Shaping an antibody against a DUF7793 domain-containing protein

How does an antibody grip a site made largely of loops? On this DUF7793 domain-containing protein from Gammaproteobacteria, exposed backbone runs among oily, polar and charged side chains. A binder has to displace water from this mixed surface while supplying partners for the polar groups it covers.

Target sequence: MEPLDTGKVSLCIEDGRYLHAVIYTNGELAEQDIKPVTDYLDRFTLPLPTLIVRKGRYAISIPVQIAMLQQTKRRLKAVAFLERDHKDVIMTRIAANTYFKDIPVKSFYDEEEAVNWLSQHFYQTPLLSDAQNSA

Starting antibody Fv, with heavy-chain and light-chain variable domains: VH: EVQLQQSGAELVRAGSSVKMSCKASGYTFTDHAMNWVKQRPGQGLEWIGYIKPYDGSAKYNEKFKGKTTLTVDKSSSTAYMQLRSLTSEDSAVYFCARENYGVIEGPMAYWGQGTTLTVSS VL: DISMTQGTSSLSARLGDRVTISCRASQDISKYLNWYQQKPDGTVSLLIYYASKLHSGVPSRFSGSGSGTDYSLTISTLEQEDIATYFCQQGNKSPATFGGGTKLEIK

A model of the two together, with the target as the first chain:
Amino acid sequence: MEPLDTGKVSLCIEDGRYLHAVIYTNGELAEQDIKPVTDYLDRFTLPLPTLIVRKGRYAISIPVQIAMLQQTKRRLKAVAFLERDHKDVIMTRIAANTYFKDIPVKSFYDEEEAVNWLSQHFYQTPLLSDAQNSA
Amino acid sequence: EVQLQQSGAELVRAGSSVKMSCKASGYTFTDHAMNWVKQRPGQGLEWIGYIKPYDGSAKYNEKFKGKTTLTVDKSSSTAYMQLRSLTSEDSAVYFCARENYGVIEGPMAYWGQGTTLTVSS
Amino acid sequence: DISMTQGTSSLSARLGDRVTISCRASQDISKYLNWYQQKPDGTVSLLIYYASKLHSGVPSRFSGSGSGTDYSLTISTLEQEDIATYFCQQGNKSPATFGGGTKLEIK
């Protein structure tokens, strides 16, 4: 399955088990950014265990916050954030108490630790076939 | 042993509606999308759409939008397809077929036996 | 929509023959091609996925090959139970589409 790159966010499935999401914009996640991401996530039968990697310093517009509040538990199983500093952790605590309040959320400074925690939420059935993983 | 048991043959009048079922067993029903496929006599196969039992969302081939509604009942592990405003073009065998992986529109490893629909004038 | 063409709608062969069934896509489908068998009683089963991967439980006399737009299914040694109609199907772009089928008969 091909990765998605919106010019602000990149998405791919890692190891056939979880969504690897990189937010690299230094601007705003805006309303027009919603549909490409939700179209990608809707390619999957089940909500996805998700690693979010913060590369940019970004803002989240009110329409995007509303969309995440309304749609998260249909599309995301659990979210691990790979944080750079304490400002990122504060942003994660806000998300966990608002638009991610209905799913497990946890901060990490180390990717291996993040993926180990996220593995508790992996499905037994792979998200992709062996062929799709290697393509 | 994954099994998909479809409801019996239907003979219905043009202009009416019909609802057929596909009862799943041998796996976790909510883990896999369910596809529906049409086969007219002497013709090939047409993909109608799928439904995700996890959240009840469905996607339709544009050719079947307005004609079909896909639903699920999680408690009975049963998928349903309703066809409305029936015409002779709707006379066909209809299959349910399960997705193999967590991604949609992949290979369909398990098929029901088919439900024959005959639409009379 | 991606159209799928099976060039032969009917094919006759003898038991023990090597049989090849072809399938062509209207555009590159990047090996996202599956093969299905429909027995005379109407039963449908998956044989091959991703152009060449054998589905679990399928006899090794079945094989698939191809890339781009051109694909084929081969039965190395035809057996009586292989009497069926064979359909190719692409899963590269929505909507999923099927070939017209190739009916295989014994001479």
């Amino acid at each position: 399955m091909e990765p998605l790159d919106t010019g602000k966010v990149s998405l791919c499935i890692e190891d056939g088990r979880y969504l690897h999401a990189v937010i690299y914009t230094n601007g705003e996640l805006a309303e027009q950014d919603i549909k490409p991401v939700t179209d990608y996530l809707d390619r999957f039968t089940l909500p996805l265990p998700t690693l979010i990697v913060r590369k940019g310093r970004y803002a989240i517009s009110i329409p995007v916050q509303i969309a995440m509040l309304q749609q998260t538990k249909r599309r995301l199983k659990a979210v691990a954030f790979l944080e750079r500093d304490h400002k990122d952790v504060i942003m994660t605590r806000i998300a966990a108490n608002t638009y991610f309040k209905d799913i497990p959320v946890k901060s990490f400074y180390d990717e291996e630790e993040a993926v180990n925690w996220l593995s508790q939420h992996f499905y037994q059935t792979p998200l992709l076939s062996d062929a799709q993983n290697s393509a | 042993e994954v099994q998909l048991q479809q409801s019996g043959a239907e003979l219905v009048r043009a202009g009416s509606s019909v609802k057929m079922s596909c009862k799943a067993s041998g796996y976790t029903f909510t883990d896999h999308a369910m596809n529906w496929v049409k086969q007219r006599p002497g013709q090939g196969l047409e993909w109608i759409g799928y439904i995700k039992p996890y959240d009840g969302s469905a996607k339709y081939n544009e050719k079947f939008k307005g004609k079909t509604t896909l639903t699920v009942d999680k408690s009975s592990s049963t998928a349903y397809m309703q066809l409305r405003s029936l015409t002779s073009e709707d006379s066909a065998v209809y299959f349910c077929a399960r997705e193999n992986y967590g991604v949609i529109e992949g290979p369909m490893a398990y098929w029901g036996q088919g439900t024959t629909l005959t639409v009379s004038s | 929509d991606i159209s799928m063409t099976q060039g032969t709608s009917s094919l006759s062969a003898r038991l023990g023959d090597r049989v090849t069934i072809s399938c062509r896509a209207s555009q590159d489908i990047s090996k996202y091609l599956n093969w299905y068998q429909q027995k005379p009683d109407g039963t449908v089963s998956l044989l091959i996925y991703y152009a060449s991967k054998l589905h679990s439980g399928v006899p090794s006399r079945f094989s698939g090959s191809g890339s781009g737009t051109d694909y084929s299914l081969t039965i190395s040694t035809l057996e009586q139970e292989d009497i069926a109609t064979y359909f190719c199907q692409q899963g590269n772009k929505s909507p999923a589409t099927f070939g017209g089928g190739t009916k295989l008969e014994i001479k």

All structures and binding effects here are a model's predictions, untested by any assay. Each variant is made from the working design, the best so far, and compared with it. Residues are numbered sequentially along each chain, not by an antibody scheme.

1. What happens with heavy-chain Thr30 to Ile, in CDR-H1, where the threonine only grazes target Thr45 and Leu46? Prediction: The replacement is predicted to diminish binding sharply. The variant cannot be placed on the target with any confidence, so there are no new contacts to interpret, and the threonine's faint contacts do not explain so large a loss. The starting sequence remains the working design.

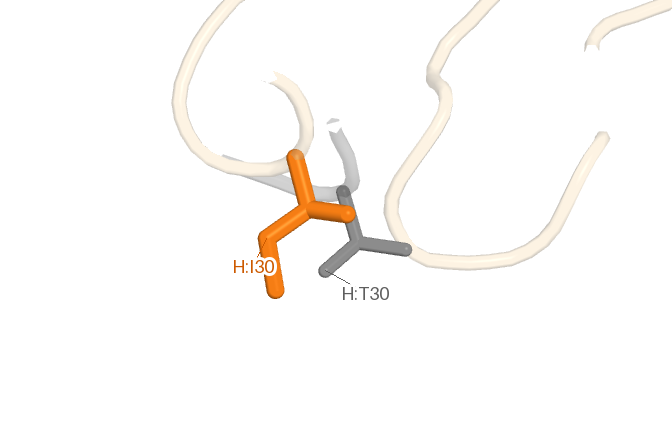
Heavy-chain Thr30 to Ile, with the old side chain gray and the new one orange; target residues, blue in close-ups, are too distant to appear here. Only one of the repeated predictions is pictured each time, with dashes for its possible hydrogen bonds; the text counts only contacts that most of the models share.

2. What follows from heavy-chain Gly102 to Tyr, in CDR-H3, where the glycine's backbone hydrogen-bonds to target Thr45, Pro126 and Leu127? Prediction: This is predicted to boost binding greatly, and the variant becomes the working design. The tyrosine keeps the backbone bonds to target Thr45 and Leu127, lies against Leu46, Tyr123, Thr125, Pro126 and Leu127, and hydrogen-bonds to Thr125. Its ring probably fills a largely nonpolar space that glycine leaves empty. Elsewhere, heavy-chain Asp31 gains a hydrogen bond to target Thr45 and heavy-chain Asp55 a salt bridge to target Arg74, although heavy-chain Val103 loses its backbone bond to target Leu127.

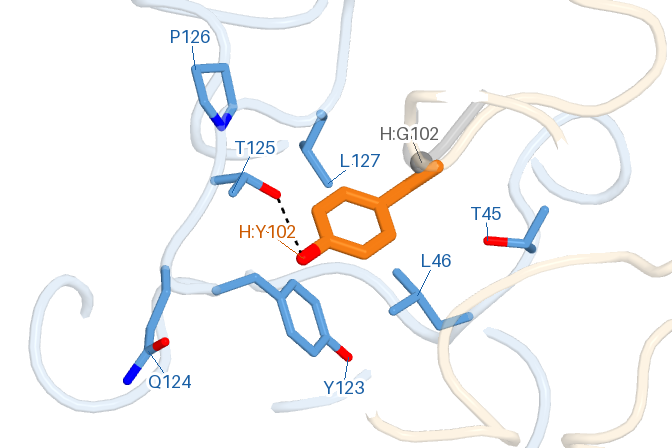
Heavy-chain Gly102 to Tyr, with target Thr45, Leu46 and Tyr123 through Leu127.

3. How do heavy-chain Tyr101 to Phe and Tyr102 to Leu fare together? The first tyrosine rests on target Leu128 and Ser129, while the second reaches from target Leu46 to Tyr123 and Leu127 and hydrogen-bonds to Thr125. Prediction: The pair is predicted to boost binding, and both replacements are carried forward. The phenylalanine keeps its predecessor's contacts. The leucine gives up the bond to target Thr125 but retains most of the packing and restores the backbone bond to Pro126. Light-chain Tyr32 and Tyr49 also gain contacts with target Met1 and Ser129, respectively. Leucine may let the loop sit more snugly, but neither replacement can be credited alone.

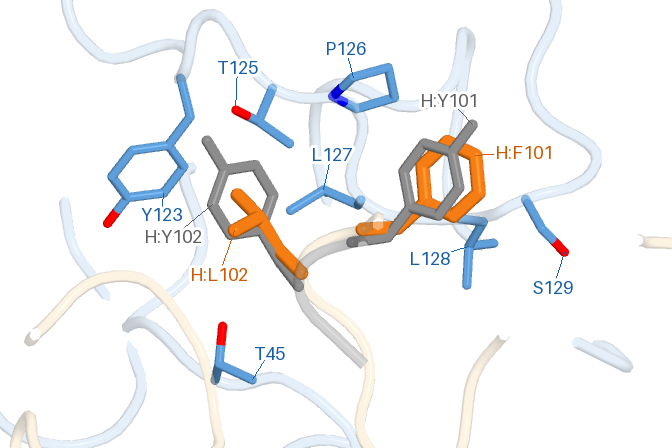
Heavy-chain Tyr101 to Phe and Tyr102 to Leu, with target Thr45, Tyr123 and Thr125 through Ser129.

4. What is the effect of heavy-chain Glu99 to Gly, at a CDR-H3 position that just brushes target Thr45? Prediction: Binding is expected to stay about the same, so the working design keeps its glutamate. The glycine has no lasting target contact. Heavy-chain Ile104 gains packing against target Phe44 and Thr45, while heavy-chain Leu102 loses its backbone bond to target Leu127, and such shifts may roughly cancel.

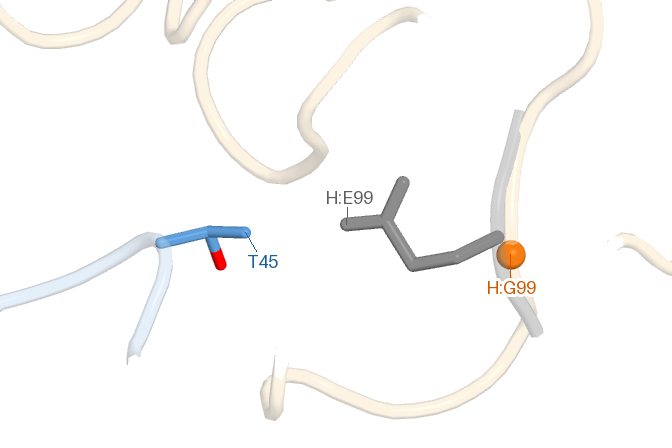
Heavy-chain Glu99 to Gly, with target Thr45.

5. How does binding respond to heavy-chain Asp55 to Ser, in CDR-H2, where the aspartate forms a salt bridge with target Arg74? Prediction: Modelled binding hardly moves, and the working design stands. The serine makes no consistent contact with the target. The salt bridge therefore seems to contribute little, perhaps because water satisfies the two charges nearly as well as they satisfy each other.

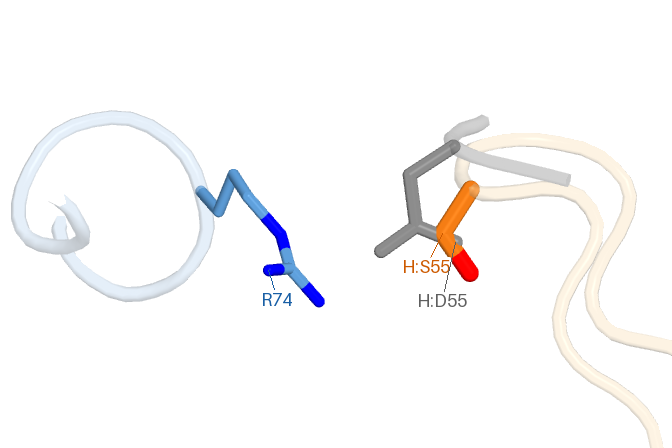
Heavy-chain Asp55 to Ser, with target Arg74.

6. What comes of heavy-chain Leu102 to Asn, where the leucine nestles among target Leu46, Tyr123, Thr125 and Leu127? Prediction: Asparagine is predicted to diminish binding severely, so leucine stays. The new residue still touches target Leu46 and Leu127 and adds a hydrogen bond to the Thr125 backbone, but it loses the Tyr123 contact and the backbone bond to Leu127. The two side chains are similar in size, which suggests that the new bond does not repay the cost of putting a polar amide among oily neighbors.

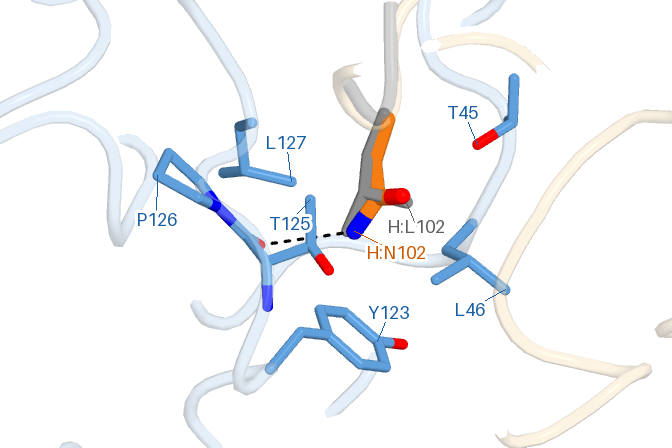
Heavy-chain Leu102 to Asn, with target Thr45, Leu46, Tyr123 and Thr125 through Leu127.

7. What does heavy-chain Phe101 to Ile do, where the ring lies on target Leu128 and Ser129? Prediction: Binding is predicted to diminish steeply, and the variant is set aside. The isoleucine holds only the contact with target Leu128. Heavy-chain Leu102 loses its backbone bond to target Leu127, and light-chain Tyr49 parts from target Ser129. Being hydrophobic is apparently not enough here: a flat ring may fit this stretch in a way that a side chain branched next to the backbone cannot.

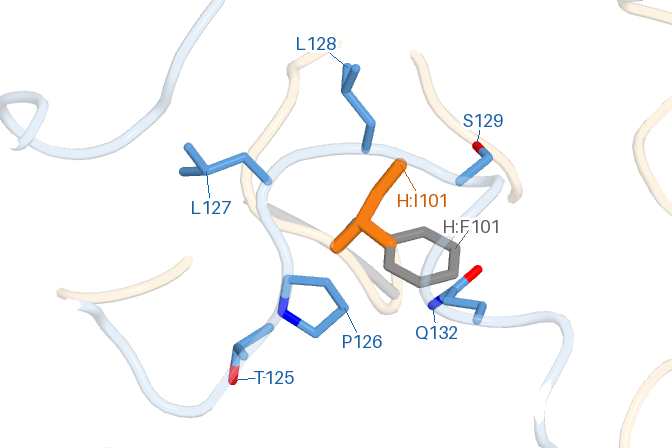
Heavy-chain Phe101 to Ile, with target Thr125 through Ser129 and Gln132.

8. What if heavy-chain Ser57 to Leu is combined with heavy-chain Glu99 to Gly? The serine, in CDR-H2, has no stable target contact, and the glutamate only skims target Thr45. Prediction: Together they are predicted to leave binding much as it is, and neither is adopted. The leucine just reaches target Arg74, and the glycine has no regular partner. As in variant 4, heavy-chain Ile104 gains packing while heavy-chain Leu102 loses a backbone bond, so the extra replacement seems to add little.

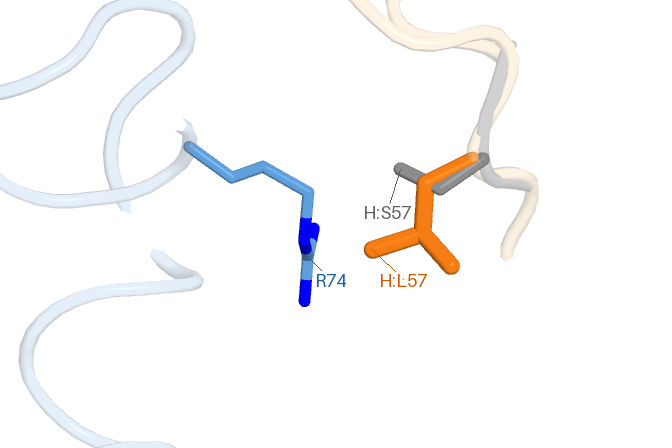
Heavy-chain Ser57 to Leu, with target Arg74.

9. How does heavy-chain Phe101 to Asn fare at the ring's seat on target Leu128 and Ser129? Prediction: It is predicted to diminish binding, and phenylalanine is retained. The asparagine makes only glancing contacts with target Leu127, Leu128, Ser129 and Asn133, while heavy-chain Leu102 loses its backbone bonds to target Pro126 and Leu127. The ring may help hold its neighbor in register. The loss is milder than with isoleucine, again suggesting that shape matters more here than oiliness alone.

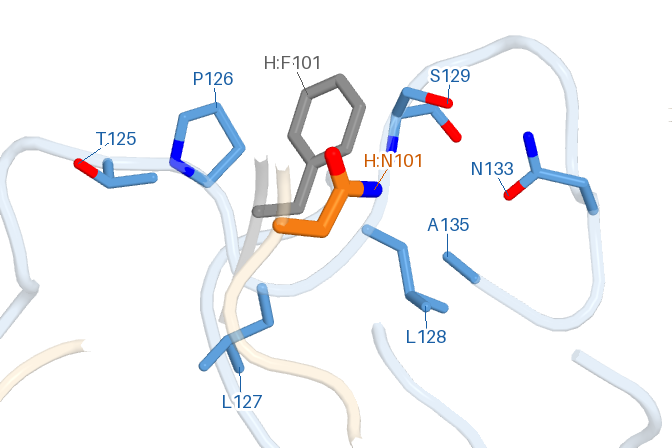
Heavy-chain Phe101 to Asn, with target Thr125 through Ser129, Asn133 and Ala135.

10. What results from pairing heavy-chain Phe101 to Tyr with heavy-chain Leu102 to Val? The phenylalanine covers target Leu128 and Ser129, and the leucine meets target Leu46, Tyr123, Thr125 and Leu127. Prediction: The combination is predicted to diminish binding and is not kept. The tyrosine preserves the ring's contacts and adds target Pro126. The valine picks up packing with target Phe44 and Thr45, but misses Tyr123 and lacks the backbone bond to Leu127. Valine's shorter reach is a plausible cause, though this variant does not separate the two replacements.

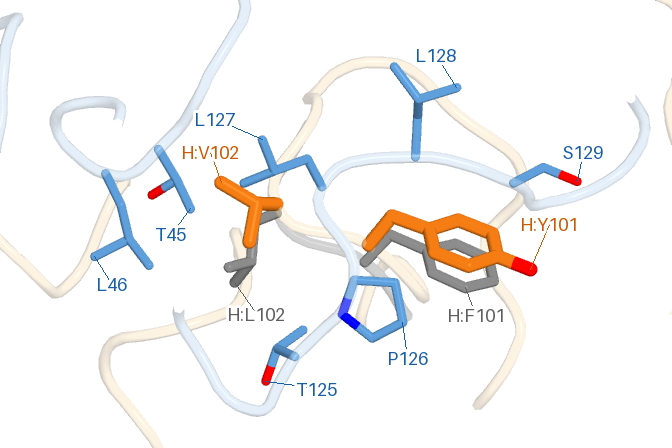
Heavy-chain Phe101 to Tyr and Leu102 to Val, with target Thr45, Leu46 and Thr125 through Ser129.

11. What happens with light-chain Tyr32 to Thr, in CDR-L1, where the tyrosine leans on target Met1 and hydrogen-bonds to its backbone? Prediction: No appreciable change in binding is predicted, and the tyrosine stays. The threonine finds no lasting partner on the target. Chain ends are often mobile, which may be why a hold on the target's first residue is worth little.

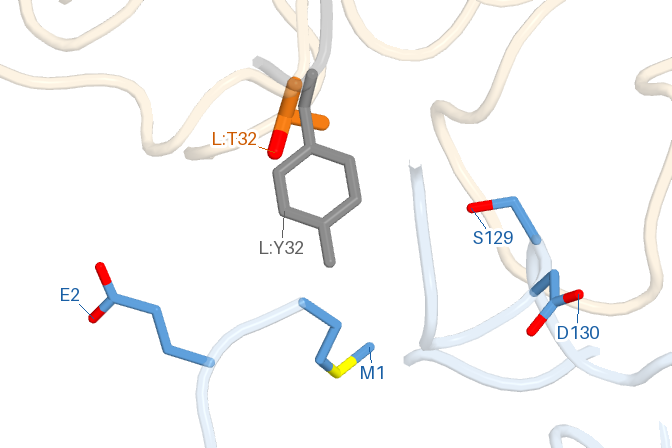
Light-chain Tyr32 to Thr, with target Met1, Glu2, Ser129 and Asp130.

12. What about light-chain Tyr32 to Ser, at the same contact with target Met1? Prediction: Computed binding is again about level, leaving the working design unchanged. The serine does not engage the target steadily. Heavy-chain Leu102 gains packing with target Pro126, and heavy-chain Lys52 loses packing with target Thr45. With both small side chains tolerated, the ring appears dispensable.

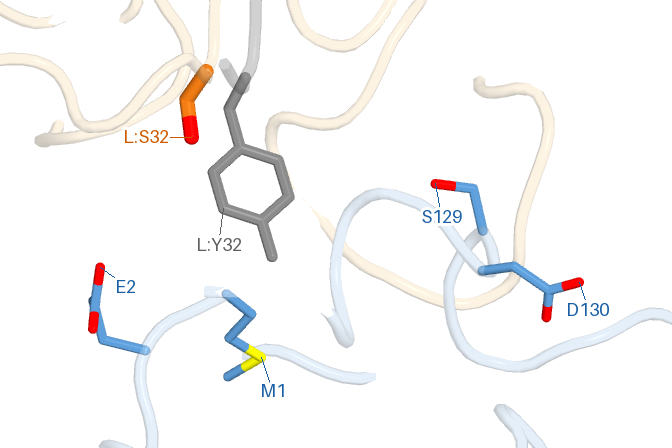
Light-chain Tyr32 to Ser, with target Met1, Glu2, Ser129 and Asp130.

13. How does binding respond to heavy-chain Ser57 to Asp, which puts a negative charge where the serine has no regular target partner? Prediction: Binding is predicted to hold roughly steady, and the variant is not taken up. The aspartate likewise makes no persistent contact and forms no salt bridge with nearby target Arg74. Its charge probably remains in water.

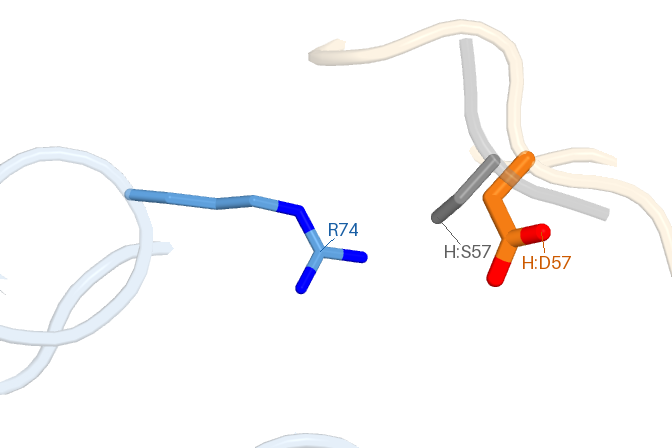
Heavy-chain Ser57 to Asp, with target Arg74.

14. What follows from light-chain Gly91 to Glu, in CDR-L3, where the glycine lightly touches target Arg43? Prediction: This replacement is predicted to diminish binding, so glycine remains. The glutamate hydrogen-bonds to target Ser129 and CDR-H3 gains some packing, but heavy-chain Leu102 loses hydrogen bonds from its backbone to target Thr45 and Leu127. The larger, charged side chain may nudge CDR-H3 out of position, costing more than the new contacts return.

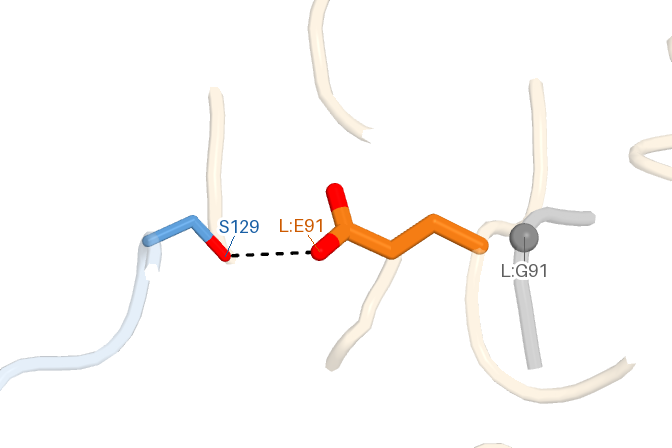
Light-chain Gly91 to Glu, with target Ser129.

15. What is the effect of heavy-chain Ser57 to Gln, a longer neutral side chain in place of one with no settled target contact? Prediction: Expected binding is essentially unchanged, and serine is kept. The glutamine only brushes target Asp42 and Arg74. Taken with the leucine and aspartate variants, this suggests a position too peripheral for its chemistry to matter much.

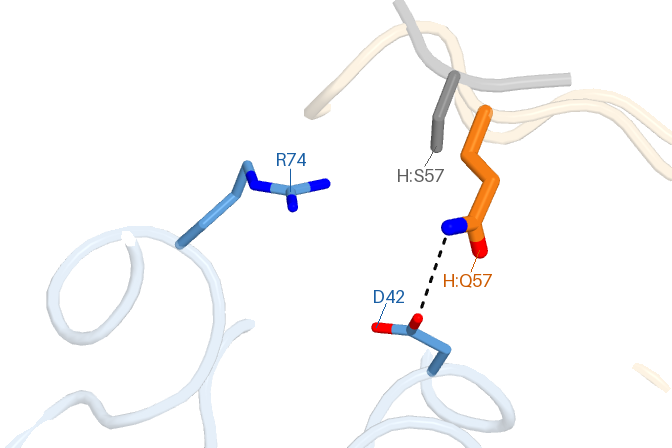
Heavy-chain Ser57 to Gln, with target Asp42 and Arg74.

16. What does heavy-chain Tyr54 to Ile do in CDR-H2, where the ring sits against target Leu46 and Pro47? Prediction: Binding is predicted to diminish, and the working design keeps tyrosine. The isoleucine makes only faint contact with target Thr45 and Leu46. Aromatic rings often stack well on proline, and the shorter, branched side chain probably cannot cover the same patch.

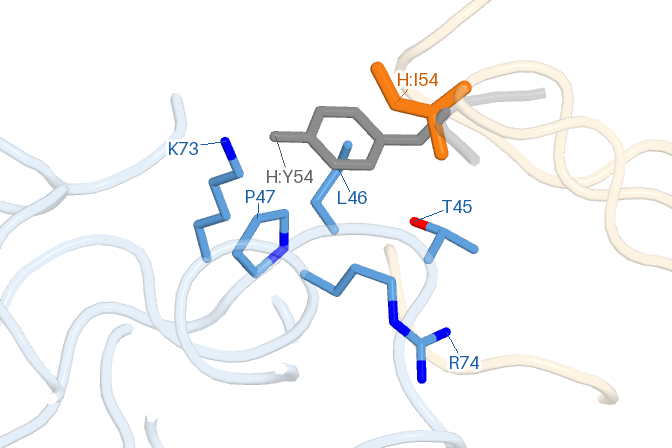
Heavy-chain Tyr54 to Ile, with target Thr45, Leu46, Pro47, Lys73 and Arg74.

17. What comes of heavy-chain Ile104 to Val, in CDR-H3, where the isoleucine rests against target Arg43 and shares a backbone hydrogen bond with it? Prediction: Valine is predicted to boost binding, and it enters the working design. It makes the same backbone bond and the same packing contact with target Arg43, so the contacts do not explain the gain. The slightly smaller side chain may simply be easier to accommodate.

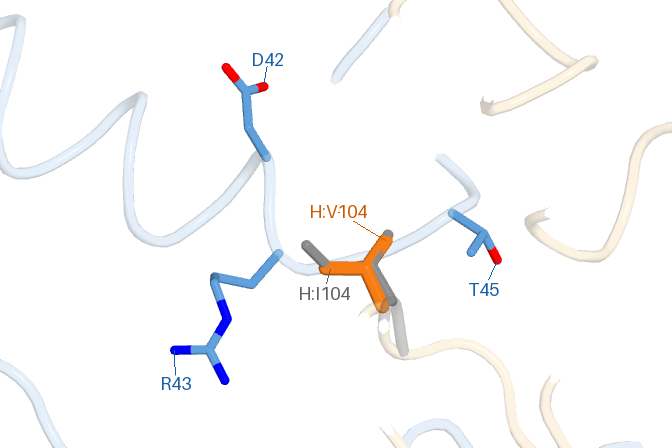
Heavy-chain Ile104 to Val, with target Asp42, Arg43 and Thr45.

Which design is best overall? Variant 17, which differs from the start by heavy-chain Tyr101 to Phe, Gly102 to Leu and Ile104 to Val. It is predicted to bind far better than the starting antibody, and its interface is modelled with confidence.

Final sequence: VH: EVQLQQSGAELVRAGSSVKMSCKASGYTFTDHAMNWVKQRPGQGLEWIGYIKPYDGSAKYNEKFKGKTTLTVDKSSSTAYMQLRSLTSEDSAVYFCARENFLVVEGPMAYWGQGTTLTVSS VL: DISMTQGTSSLSARLGDRVTISCRASQDISKYLNWYQQKPDGTVSLLIYYASKLHSGVPSRFSGSGSGTDYSLTISTLEQEDIATYFCQQGNKSPATFGGGTKLEIK

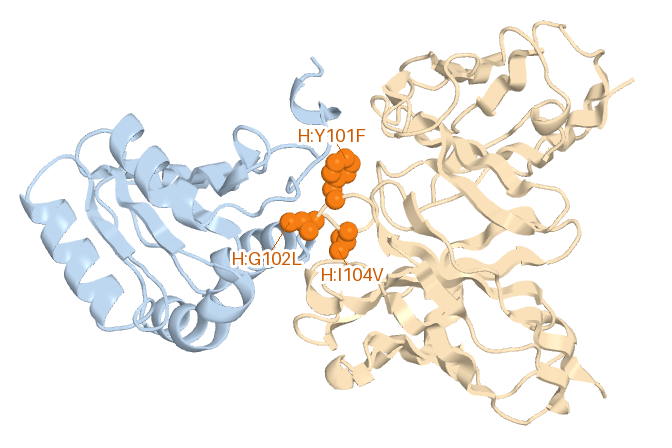
The final complex, with the target pale blue, the binder pale orange and the side chains that differ from the start as orange spheres.

What does this target want from a binder? The predictions favor a CDR-H3 whose backbone bridges two target segments, with heavy-chain Leu102, Val103 and Val104 together hydrogen-bonding to target Arg43 and Thr45 on one side and Pro126 and Leu127 on the other. At heavy-chain position 102 they favor a largely nonpolar side chain long enough to reach target Tyr123, as leucine and tyrosine do. They also favor aromatic rings at heavy-chain position 101, over target Leu128 and Ser129, and at heavy-chain position 54, over target Leu46 and Pro47. Valine is preferred to isoleucine at heavy-chain position 104.

Heavy-chain positions 55, 57 and 99 and light-chain position 32 tolerate the replacements tried, even when a salt bridge or hydrogen bond disappears. In the heavy chain, the predictions weigh against glycine or asparagine at position 102, giving up either ring, and isoleucine at position 30. They also disfavor glutamate at light-chain position 91, where a new contact comes with the loss of central backbone bonds.